The target is an ArsR family transcriptional regulator from a Candidatus Bathyarchaeota archaeon.

Target sequence: MNRLDRISKESDFYLLLTLSRGADTRKRILEALLSEAKNRSQIAKELNLNWRTVNRHLQILAEENMVKRSGFGQRTFYKLTPTGEEVIEISAKK

Starting nanobody, numbered sequentially along the chain: QVQLQESGGGLVQAGGSLRLSCAASGGTFSLALMGWFRQAPGKEREFVAASNQFEGSTYYADSVRGRFTISRDNAKNTVYLEMNSLKPEDTAVYYCAAAVLGTSGPGSPSAYNFWGQGTQVTVSS

Structure prediction before any mutation:
Amino acid sequence: MNRLDRISKESDFYLLLTLSRGADTRKRILEALLSEAKNRSQIAKELNLNWRTVNRHLQILAEENMVKRSGFGQRTFYKLTPTGEEVIEISAKK
Amino acid sequence: QVQLQESGGGLVQAGGSLRLSCAASGGTFSLALMGWFRQAPGKEREFVAASNQFEGSTYYADSVRGRFTISRDNAKNTVYLEMNSLKPEDTAVYYCAAAVLGTSGPGSPSAYNFWGQGTQVTVSS
């Protein structure tokens, strides 16, 4: 195995690992919302994540109708939709 | 309950091409990760390719990179595998797989929540 092959394999592994972490983060966010609606700061604190990471994943989840944003201004919070609840159920059945 | 239906398999000569399709039905939610695995007789199921629409990324096993292309039609919840320059070692049953969130690496069968029944691809010498 030459040097270029080794570098390519290491880069592919890192990329795959990094992308799977994003999906895991979205699962944790959905799980955090099972008990009650929460704002970004509450989610970030509970999951020990920075707010930019939480915000990015919430946007993805909202675009896919798994969470919905409610409230206004500083009172913005997120809650699960029925779709989000179903996705958690499917994911837990592994 | 989500069901995956593969089509497009068959017999082809080495150097030839096939296009596999996999349609997902029965769910009201998007599938983040859709992909393909294959299993030859006497071997373990191996990863071929996957597409994650939430991340906008595609993944390929080294053995098929440059010869196979995965694509998706999200409006139809369908994933395609364009297989070119086929070789006898590509002979296998090809399985479609999908995950609602894709929380494990796309190359791991455990990352996937749903599986199709498989379609046979046979590449003759």

Every structure and binding effect described here is a computed prediction, and none has been measured.

Q: Characterise the effect on binding of proline in place of Gly102 together with asparagine in place of Ser104, both in the nanobody's CDR3.

A: Unfavourable: predicted binding suffers. In the parent, meaning the best design so far, Gly102 grazes the target's Ser20 and Ala23, and Ser104 also brushes Ser20. The mutant has no reliable modelled placement, so its contacts are unknown. Proline may restrict a backbone that needs glycine's freedom, but this pair alone cannot assign the blame. Neither mutation is kept.

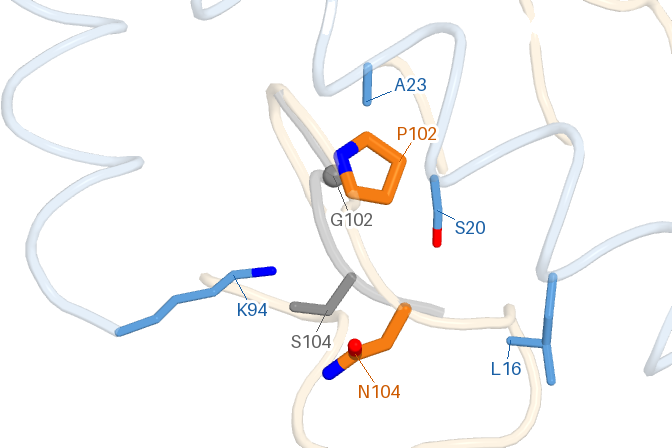
Proline in place of Gly102 and asparagine in place of Ser104, with old side chains gray, new ones orange, and target Leu16, Ser20, Ala23 and Lys94 blue. Only one of the repeated predictions is pictured each time, with dashes for its possible hydrogen bonds; the discussion ignores those that don't recur across predictions.

Q: How would asparagine in place of Ser104, on its own, change the binder's engagement with the target?

A: It leaves predicted engagement about the same. Serine has only a glancing contact with target Ser20, and the mutant's pose is too uncertain to show what asparagine does. The result points to proline as the likelier cause of the previous loss. The parent stays.

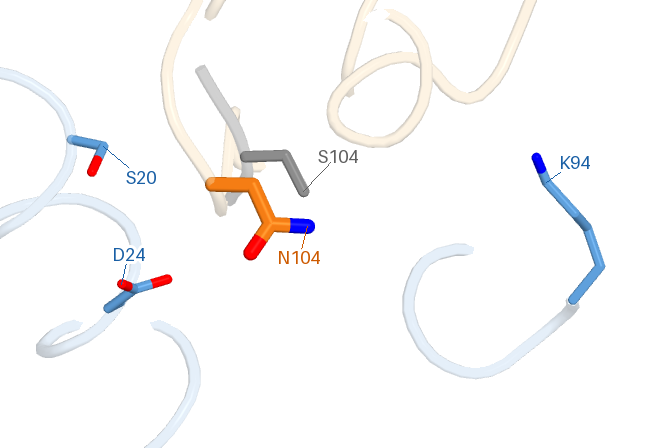
Asparagine in place of Ser104, shown with target Ser20, Asp24 and Lys94.

Q: So if I put valine in place of Phe54 in CDR2, does binding go down?

A: No, it is predicted to hold steady. The phenylalanine ring rests against the target's Arg26, Ile60, Glu64 and Met66, whereas the smaller valine only just reaches Arg26 and Ile60. The contacts do not explain why losing this packing costs so little. Phe54 is retained.

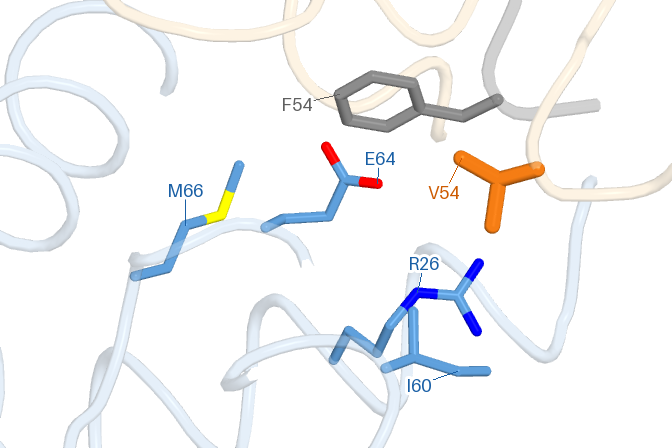
Valine in place of Phe54, shown with target Arg26, Ile60, Glu64 and Met66.

Q: What verdict would you give methionine in place of Gly102 plus tyrosine in place of Phe114, both in CDR3?

A: Unfavourable; computed binding goes down. In the parent, Gly102 skims target Ser20 and Ala23, and Phe114 lies against target Ile90. Methionine adds bulk and tyrosine adds a polar hydroxyl, but the mutant cannot be placed with confidence, and either could be responsible. Both are dropped.

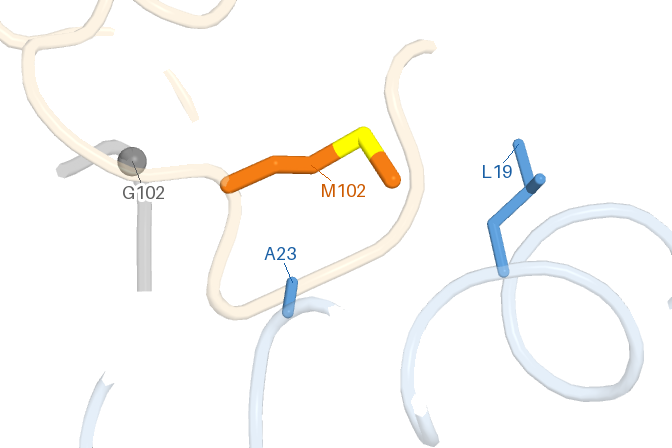
Methionine in place of Gly102, shown with target Leu19 and Ala23.

Q: Characterise the effect on binding of asparagine in place of Gly102 alone.

A: Unfavourable: binding is expected to suffer. Glycine's light contact with target Ser20 and Ala23 gives way to an uncertain pose. Proline, methionine and asparagine have now all appeared here in poorer mutants, though only asparagine is tested alone. This suggests that the loop needs glycine's small size or flexibility, and Gly102 stays.

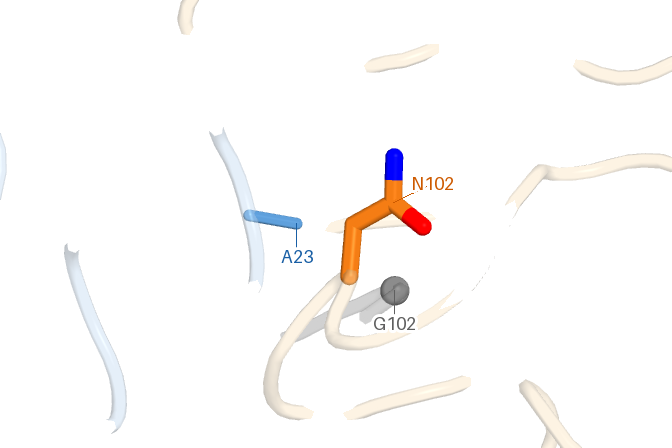
Asparagine in place of Gly102, shown with target Ala23.

Q: How would tryptophan in place of Asn113 in CDR3 change engagement with the target?

A: It weakens predicted engagement. Asn113 sits against target Ile90, a nonpolar neighbour that might seem to suit tryptophan, yet the mutant has no dependable pose. The large, rigid ring may be hard to accommodate. The parent is unchanged.

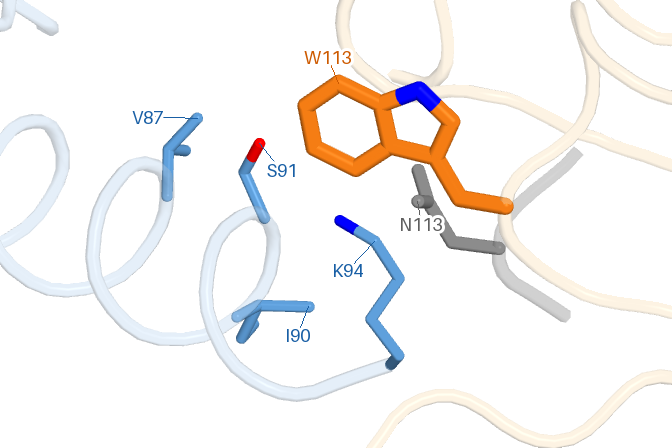
Tryptophan in place of Asn113, shown with target Val87, Ile90, Ser91 and Lys94.

Q: If I introduce histidine in place of Asn113, does binding go down?

A: No, modelled binding holds about steady. The smaller ring keeps the contact with target Ile90 and also reaches Lys94, while the binder's Thr103 loses its packing against target Ala23. Gain and loss may cancel, and histidine is not adopted.

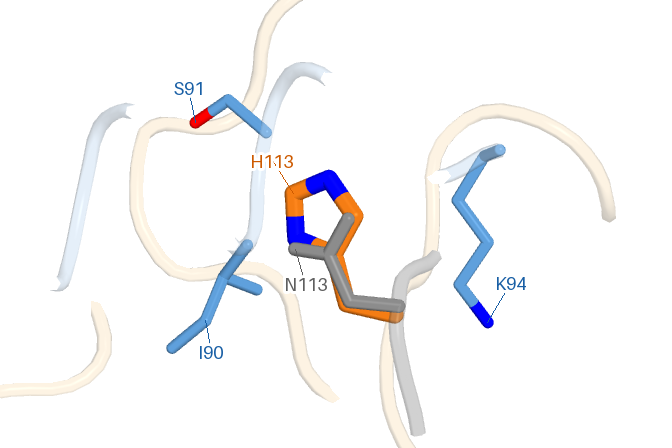
Histidine in place of Asn113, shown with target Ile90, Ser91 and Lys94.

Q: What verdict would you give aspartate in place of Gly105 with glycine in place of Ala111, both in CDR3?

A: Neutral; predicted binding is flat. Gly105 brushes target Ser20, whereas aspartate finds no lasting partner, and position 111 has none before or after. The binder's Thr103 again slips off target Ala23. Neither mutated position seems to contribute much in this pose, and the parent stands.

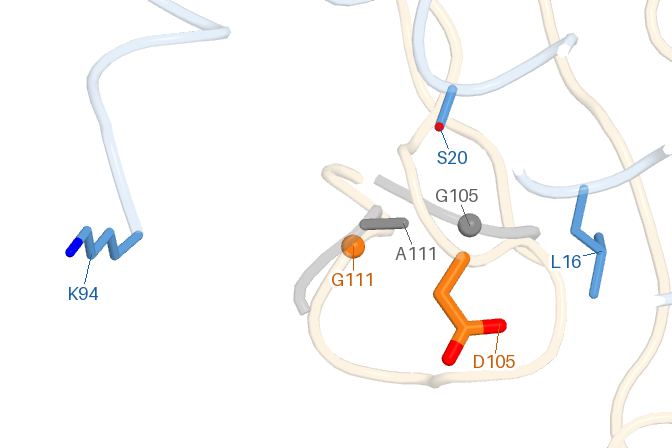
Aspartate in place of Gly105 and glycine in place of Ala111, shown with target Leu16, Ser20 and Lys94.

Q: Characterise the effect on binding of glycine in place of Ser104 in CDR3.

A: Favourable: predicted binding improves. Serine grazes target Ser20, and glycine lightly meets both Leu19 and Ser20, too small a difference to explain the gain. Since asparagine here is neutral, glycine may allow a backbone shape that residues with side chains adopt less readily. This mutant becomes the parent.

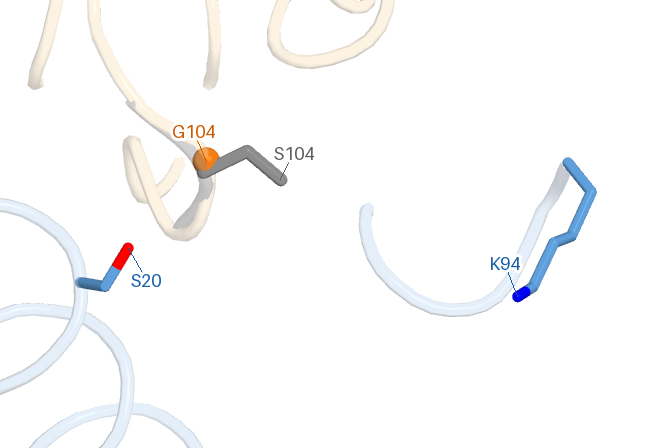
Glycine in place of Ser104, shown with target Ser20 and Lys94.

Q: How would aspartate in place of Asn113 change this parent's engagement with the target?

A: It leaves computed engagement essentially unchanged. Aspartate stays against target Ile90 and adds a salt bridge to Lys94. In CDR1, Phe29 gains contact with target Thr83, but Thr28 loses a hydrogen bond to target Glu86. That loss, or the cost of drawing charged groups out of water, may offset the salt bridge. The mutation is not kept.

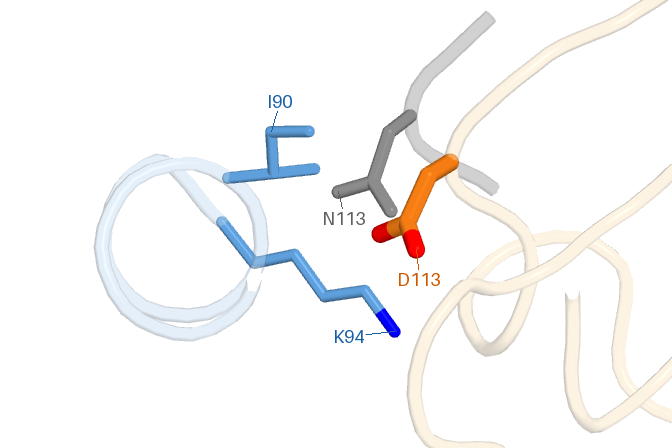
Aspartate in place of Asn113, shown with target Ile90 and Lys94.

Q: So if I put leucine in place of Thr103 in CDR3, does binding go down?

A: Yes, it is predicted to drop. Both residues lie against target Ala23 and Lys27, but the hydrogen bond from Thr103's backbone to target Ser20 disappears. The binder's Phe29 gains contact with target Thr83, and its Gly107 forms a backbone hydrogen bond with target Leu15, evidently without making up the difference. The larger side chain may nudge the loop out of register. Thr103 stays.

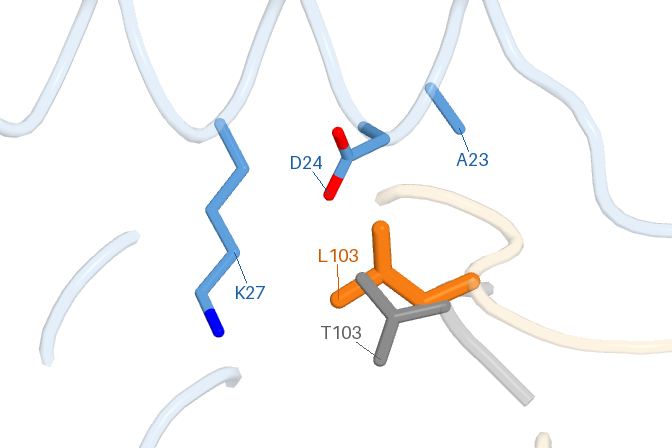
Leucine in place of Thr103, shown with target Ala23, Asp24 and Lys27.

Q: What verdict would you give tyrosine in place of Gly105 in CDR3?

A: Neutral; expected binding is flat. Glycine only skims target Leu16 and Leu19 in this parent, while tyrosine settles against Leu16. The binder's Tyr59 picks up target Leu19, but its Thr28 loses the hydrogen bond to target Glu86. There seems to be room for a ring here, with no net benefit, so Gly105 remains.

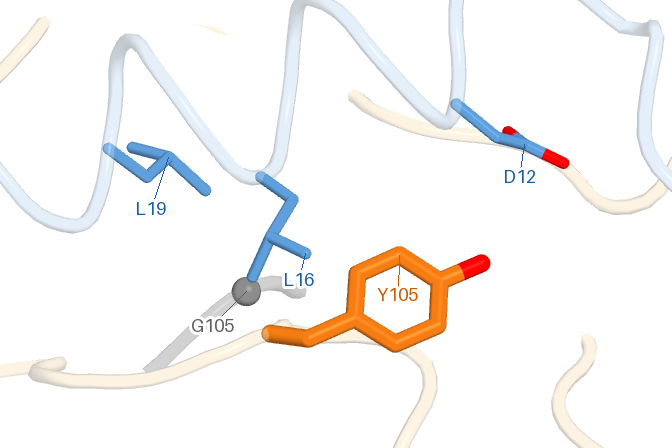
Tyrosine in place of Gly105, shown with target Asp12, Leu16 and Leu19.

Q: Characterise the effect on binding of methionine in place of Phe29 in CDR1, combined with tyrosine in place of Asn113 in CDR3.

A: Strongly unfavourable: predicted binding suffers badly. Phe29 lies across Glu86, Val87 and Ile90 on a target helix, and Asn113 also meets Ile90. No trustworthy pose emerges for the mutant. Losing one ring and adding another may both disturb the fit to this helix, but their effects cannot be separated. Both mutations are discarded.

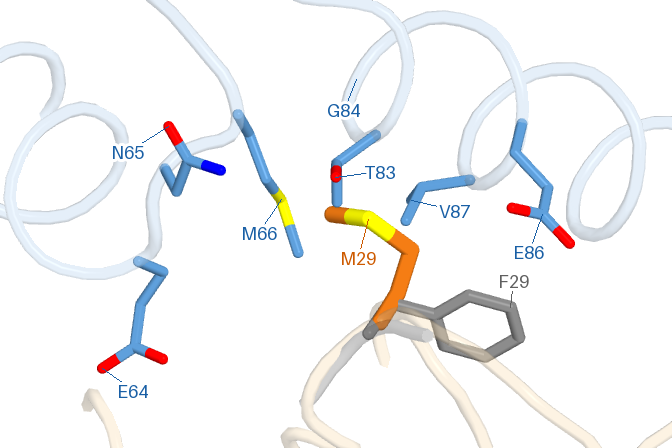
Methionine in place of Phe29, overlaid on the parent's pose, with target residues including Met66, Thr83, Glu86 and Val87.

Q: How would tyrosine in place of Thr103 change the binder's engagement with the target?

A: It greatly weakens predicted engagement. Threonine fits against target Ala23 and Lys27 while its backbone bonds to Ser20, whereas the tyrosine mutant cannot be reliably positioned. With leucine harmful and tyrosine more so, limited space is a reasonable inference. The parent is retained.

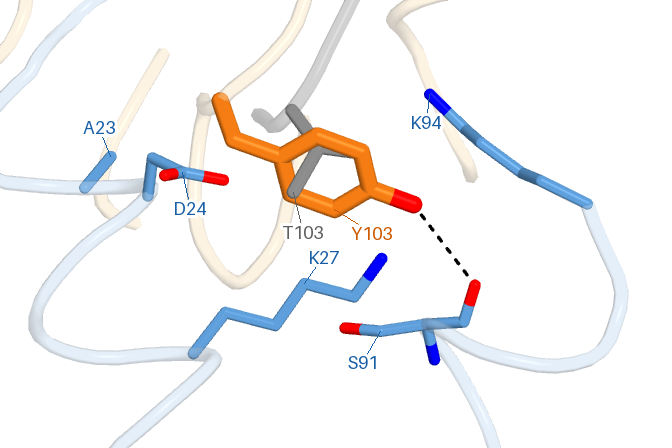
Tyrosine in place of Thr103, shown with target Ala23, Asp24, Lys27, Ser91 and Lys94.

Q: If I introduce proline in place of Ser110 and glutamate in place of Asn113, both in CDR3, does binding go down?

A: No, predicted binding goes up. Ser110 has no persistent target contact, while proline just reaches target Lys94. Glutamate keeps asparagine's contact with target Ile90 and also lies against Lys94, and the binder's Lys76 gains a salt bridge to target Glu64. Proline may stiffen the loop usefully, and an acid may suit the nearby lysine, although aspartate's neutral result argues against charge alone. Neither mutation is tested separately, and both enter the parent.

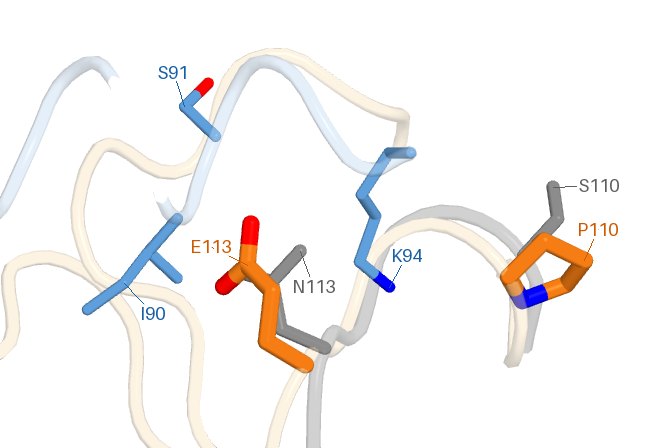
Proline in place of Ser110 and glutamate in place of Asn113, shown with target Ile90, Ser91 and Lys94.

Q: What verdict would you give isoleucine in place of Tyr59 in CDR2?

A: Favourable; modelled binding goes up. Tyrosine rests on target Thr18 in this parent, whereas isoleucine meets Leu15 and Leu16, plausibly a better match of nonpolar surfaces. The pose also shifts. The binder's Glu55 and Pro106 gain packing against target Leu19 and Leu16 respectively, and its Arg65 forms a salt bridge with target Asp12. In exchange, Glu55 loses hydrogen bonds to target Ser20 and the Ala23 backbone, and the binder's Lys76 parts from target Glu64. The benefit may therefore reflect the whole rearrangement. Ile59 is carried forward.

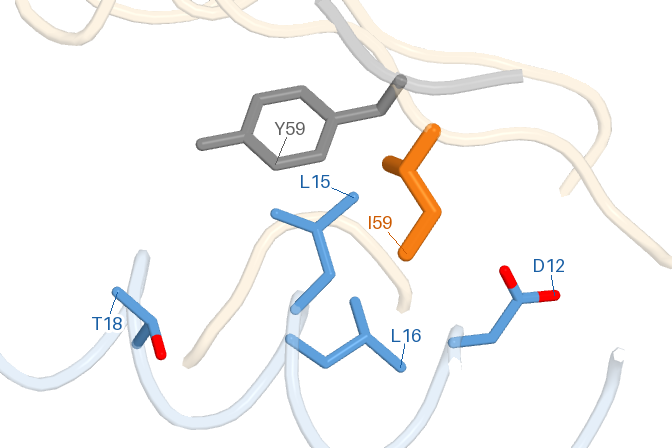
Isoleucine in place of Tyr59, shown with target Asp12, Leu15, Leu16 and Thr18.

Q: Characterise the effect on binding of glutamate in place of the binder's Ile59.

A: Unfavourable: computed binding suffers. The pose moves, and glutamate contacts target Leu15 and Leu19 instead of Leu15 and Leu16. The binder's Arg65 loses its salt bridge to target Asp12, and its Pro106 leaves target Leu16. A close approach of like charges, binder Asp62 and target Asp12, is relieved, but that apparently does not repay the lost contacts and the cost of placing a charge among leucines. Ile59 stays.

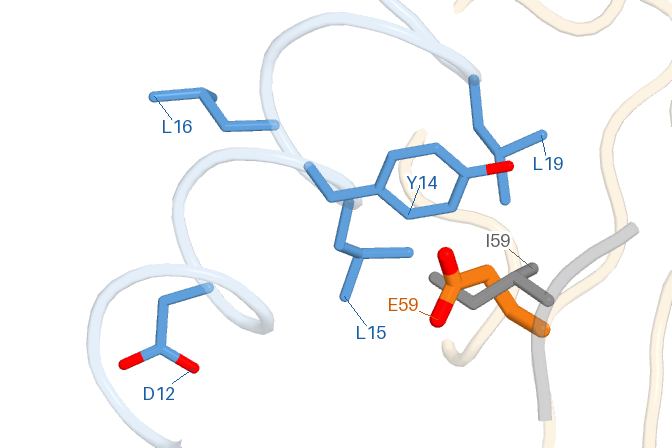
Glutamate in place of Ile59, shown with target Asp12, Tyr14, Leu15, Leu16 and Leu19.

Q: How would arginine in place of Ala111 in CDR3 change engagement with the target?

A: It strengthens predicted engagement. In this parent, alanine uses its backbone to hydrogen-bond with target Lys94, whereas arginine bonds to the backbone of that lysine. The pose shifts, bringing the binder's Phe47 against target Leu16, its Leu101 against target Met66, and its Gly104 backbone into a hydrogen bond with target Asp24. The binder's Glu55, Arg65 and Pro106 give up their respective contacts with target Leu19, Asp12 and Leu16. Arginine's reach and hydrogen-bond donors may suit the end of the target chain, though the new pose could matter as much. Arg111 is kept.

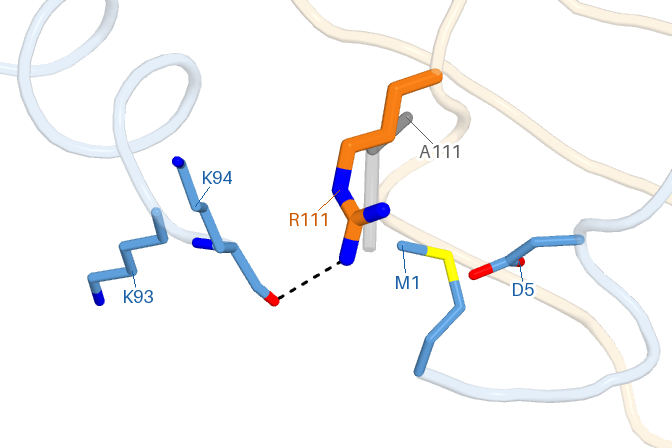
Arginine in place of Ala111, shown with target Met1, Asp5, Lys93 and Lys94.

Q: So if I put histidine in place of Phe29 in CDR1, does binding go down?

A: Yes, it is predicted to drop sharply. Phenylalanine covers target Glu86, Val87 and Ile90, and with histidine the nanobody has no convincing placement. A smaller, more polar ring probably serves the valine and isoleucine poorly. The large loss in the mutant carrying methionine here also fits a need for phenylalanine, though that mutant has a second change. Phe29 stays.

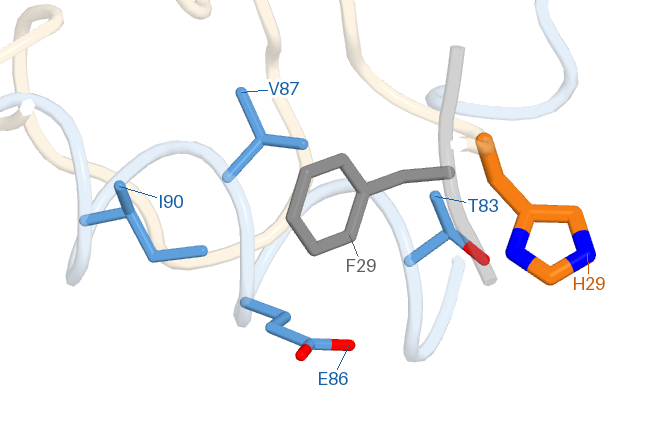
Histidine in place of Phe29, overlaid on the parent's pose, with target Thr83, Glu86, Val87 and Ile90.

The best design overall carries isoleucine in place of Tyr59, glycine in place of Ser104, proline in place of Ser110, arginine in place of Ala111 and glutamate in place of Asn113. It is predicted to bind far better than the starting nanobody, and its interface is modelled with confidence.

Final sequence: QVQLQESGGGLVQAGGSLRLSCAASGGTFSLALMGWFRQAPGKEREFVAASNQFEGSTIYADSVRGRFTISRDNAKNTVYLEMNSLKPEDTAVYYCAAAVLGTGGPGSPPRYEFWGQGTQVTVSS

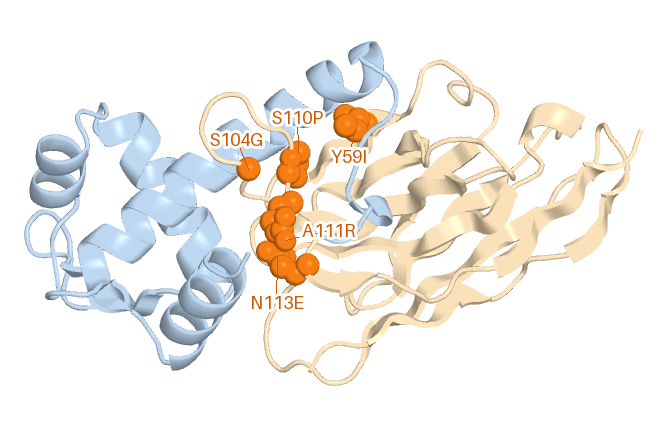
The whole final complex, with the target pale blue, the binder pale orange and the side chains that differ from the start as orange spheres.

The predictions favour a binder that covers the target's nonpolar patches around Val87 and Ile90 and around Leu15, Leu16 and Leu19. The first is best served by phenylalanine at binder position 29, accompanied by Val100 and Leu101. The second prefers isoleucine at 59 to tyrosine or glutamate, with the binder's Leu33, Phe47, Asn52 and Pro110 adding contact. Elsewhere in the final model, binder Glu55 forms salt bridges with target Arg26 and Arg56, and binder Ser30 hydrogen-bonds to target Glu64, though neither is tested by mutation. The binder's Phe54 lies on target Ile60, Glu64 and Met66, but valine does about as well in the starting design.

In CDR3, the predictions favour a compact stretch of glycine at 102, threonine at 103 and glycine at 104, with threonine against target Ala23, Asp24 and Lys27 and the loop backbone bonding to Asp24. Further along, they favour arginine at 111 reaching the backbone of target Lys94, and proline at 110 with glutamate at 113 as a pair. They argue against replacing Phe29 or Gly102, enlarging Thr103, putting an acid at 59 or placing a bulky aromatic at 113. An added contact alone, as with aspartate at 113 or tyrosine at 105, need not improve predicted binding.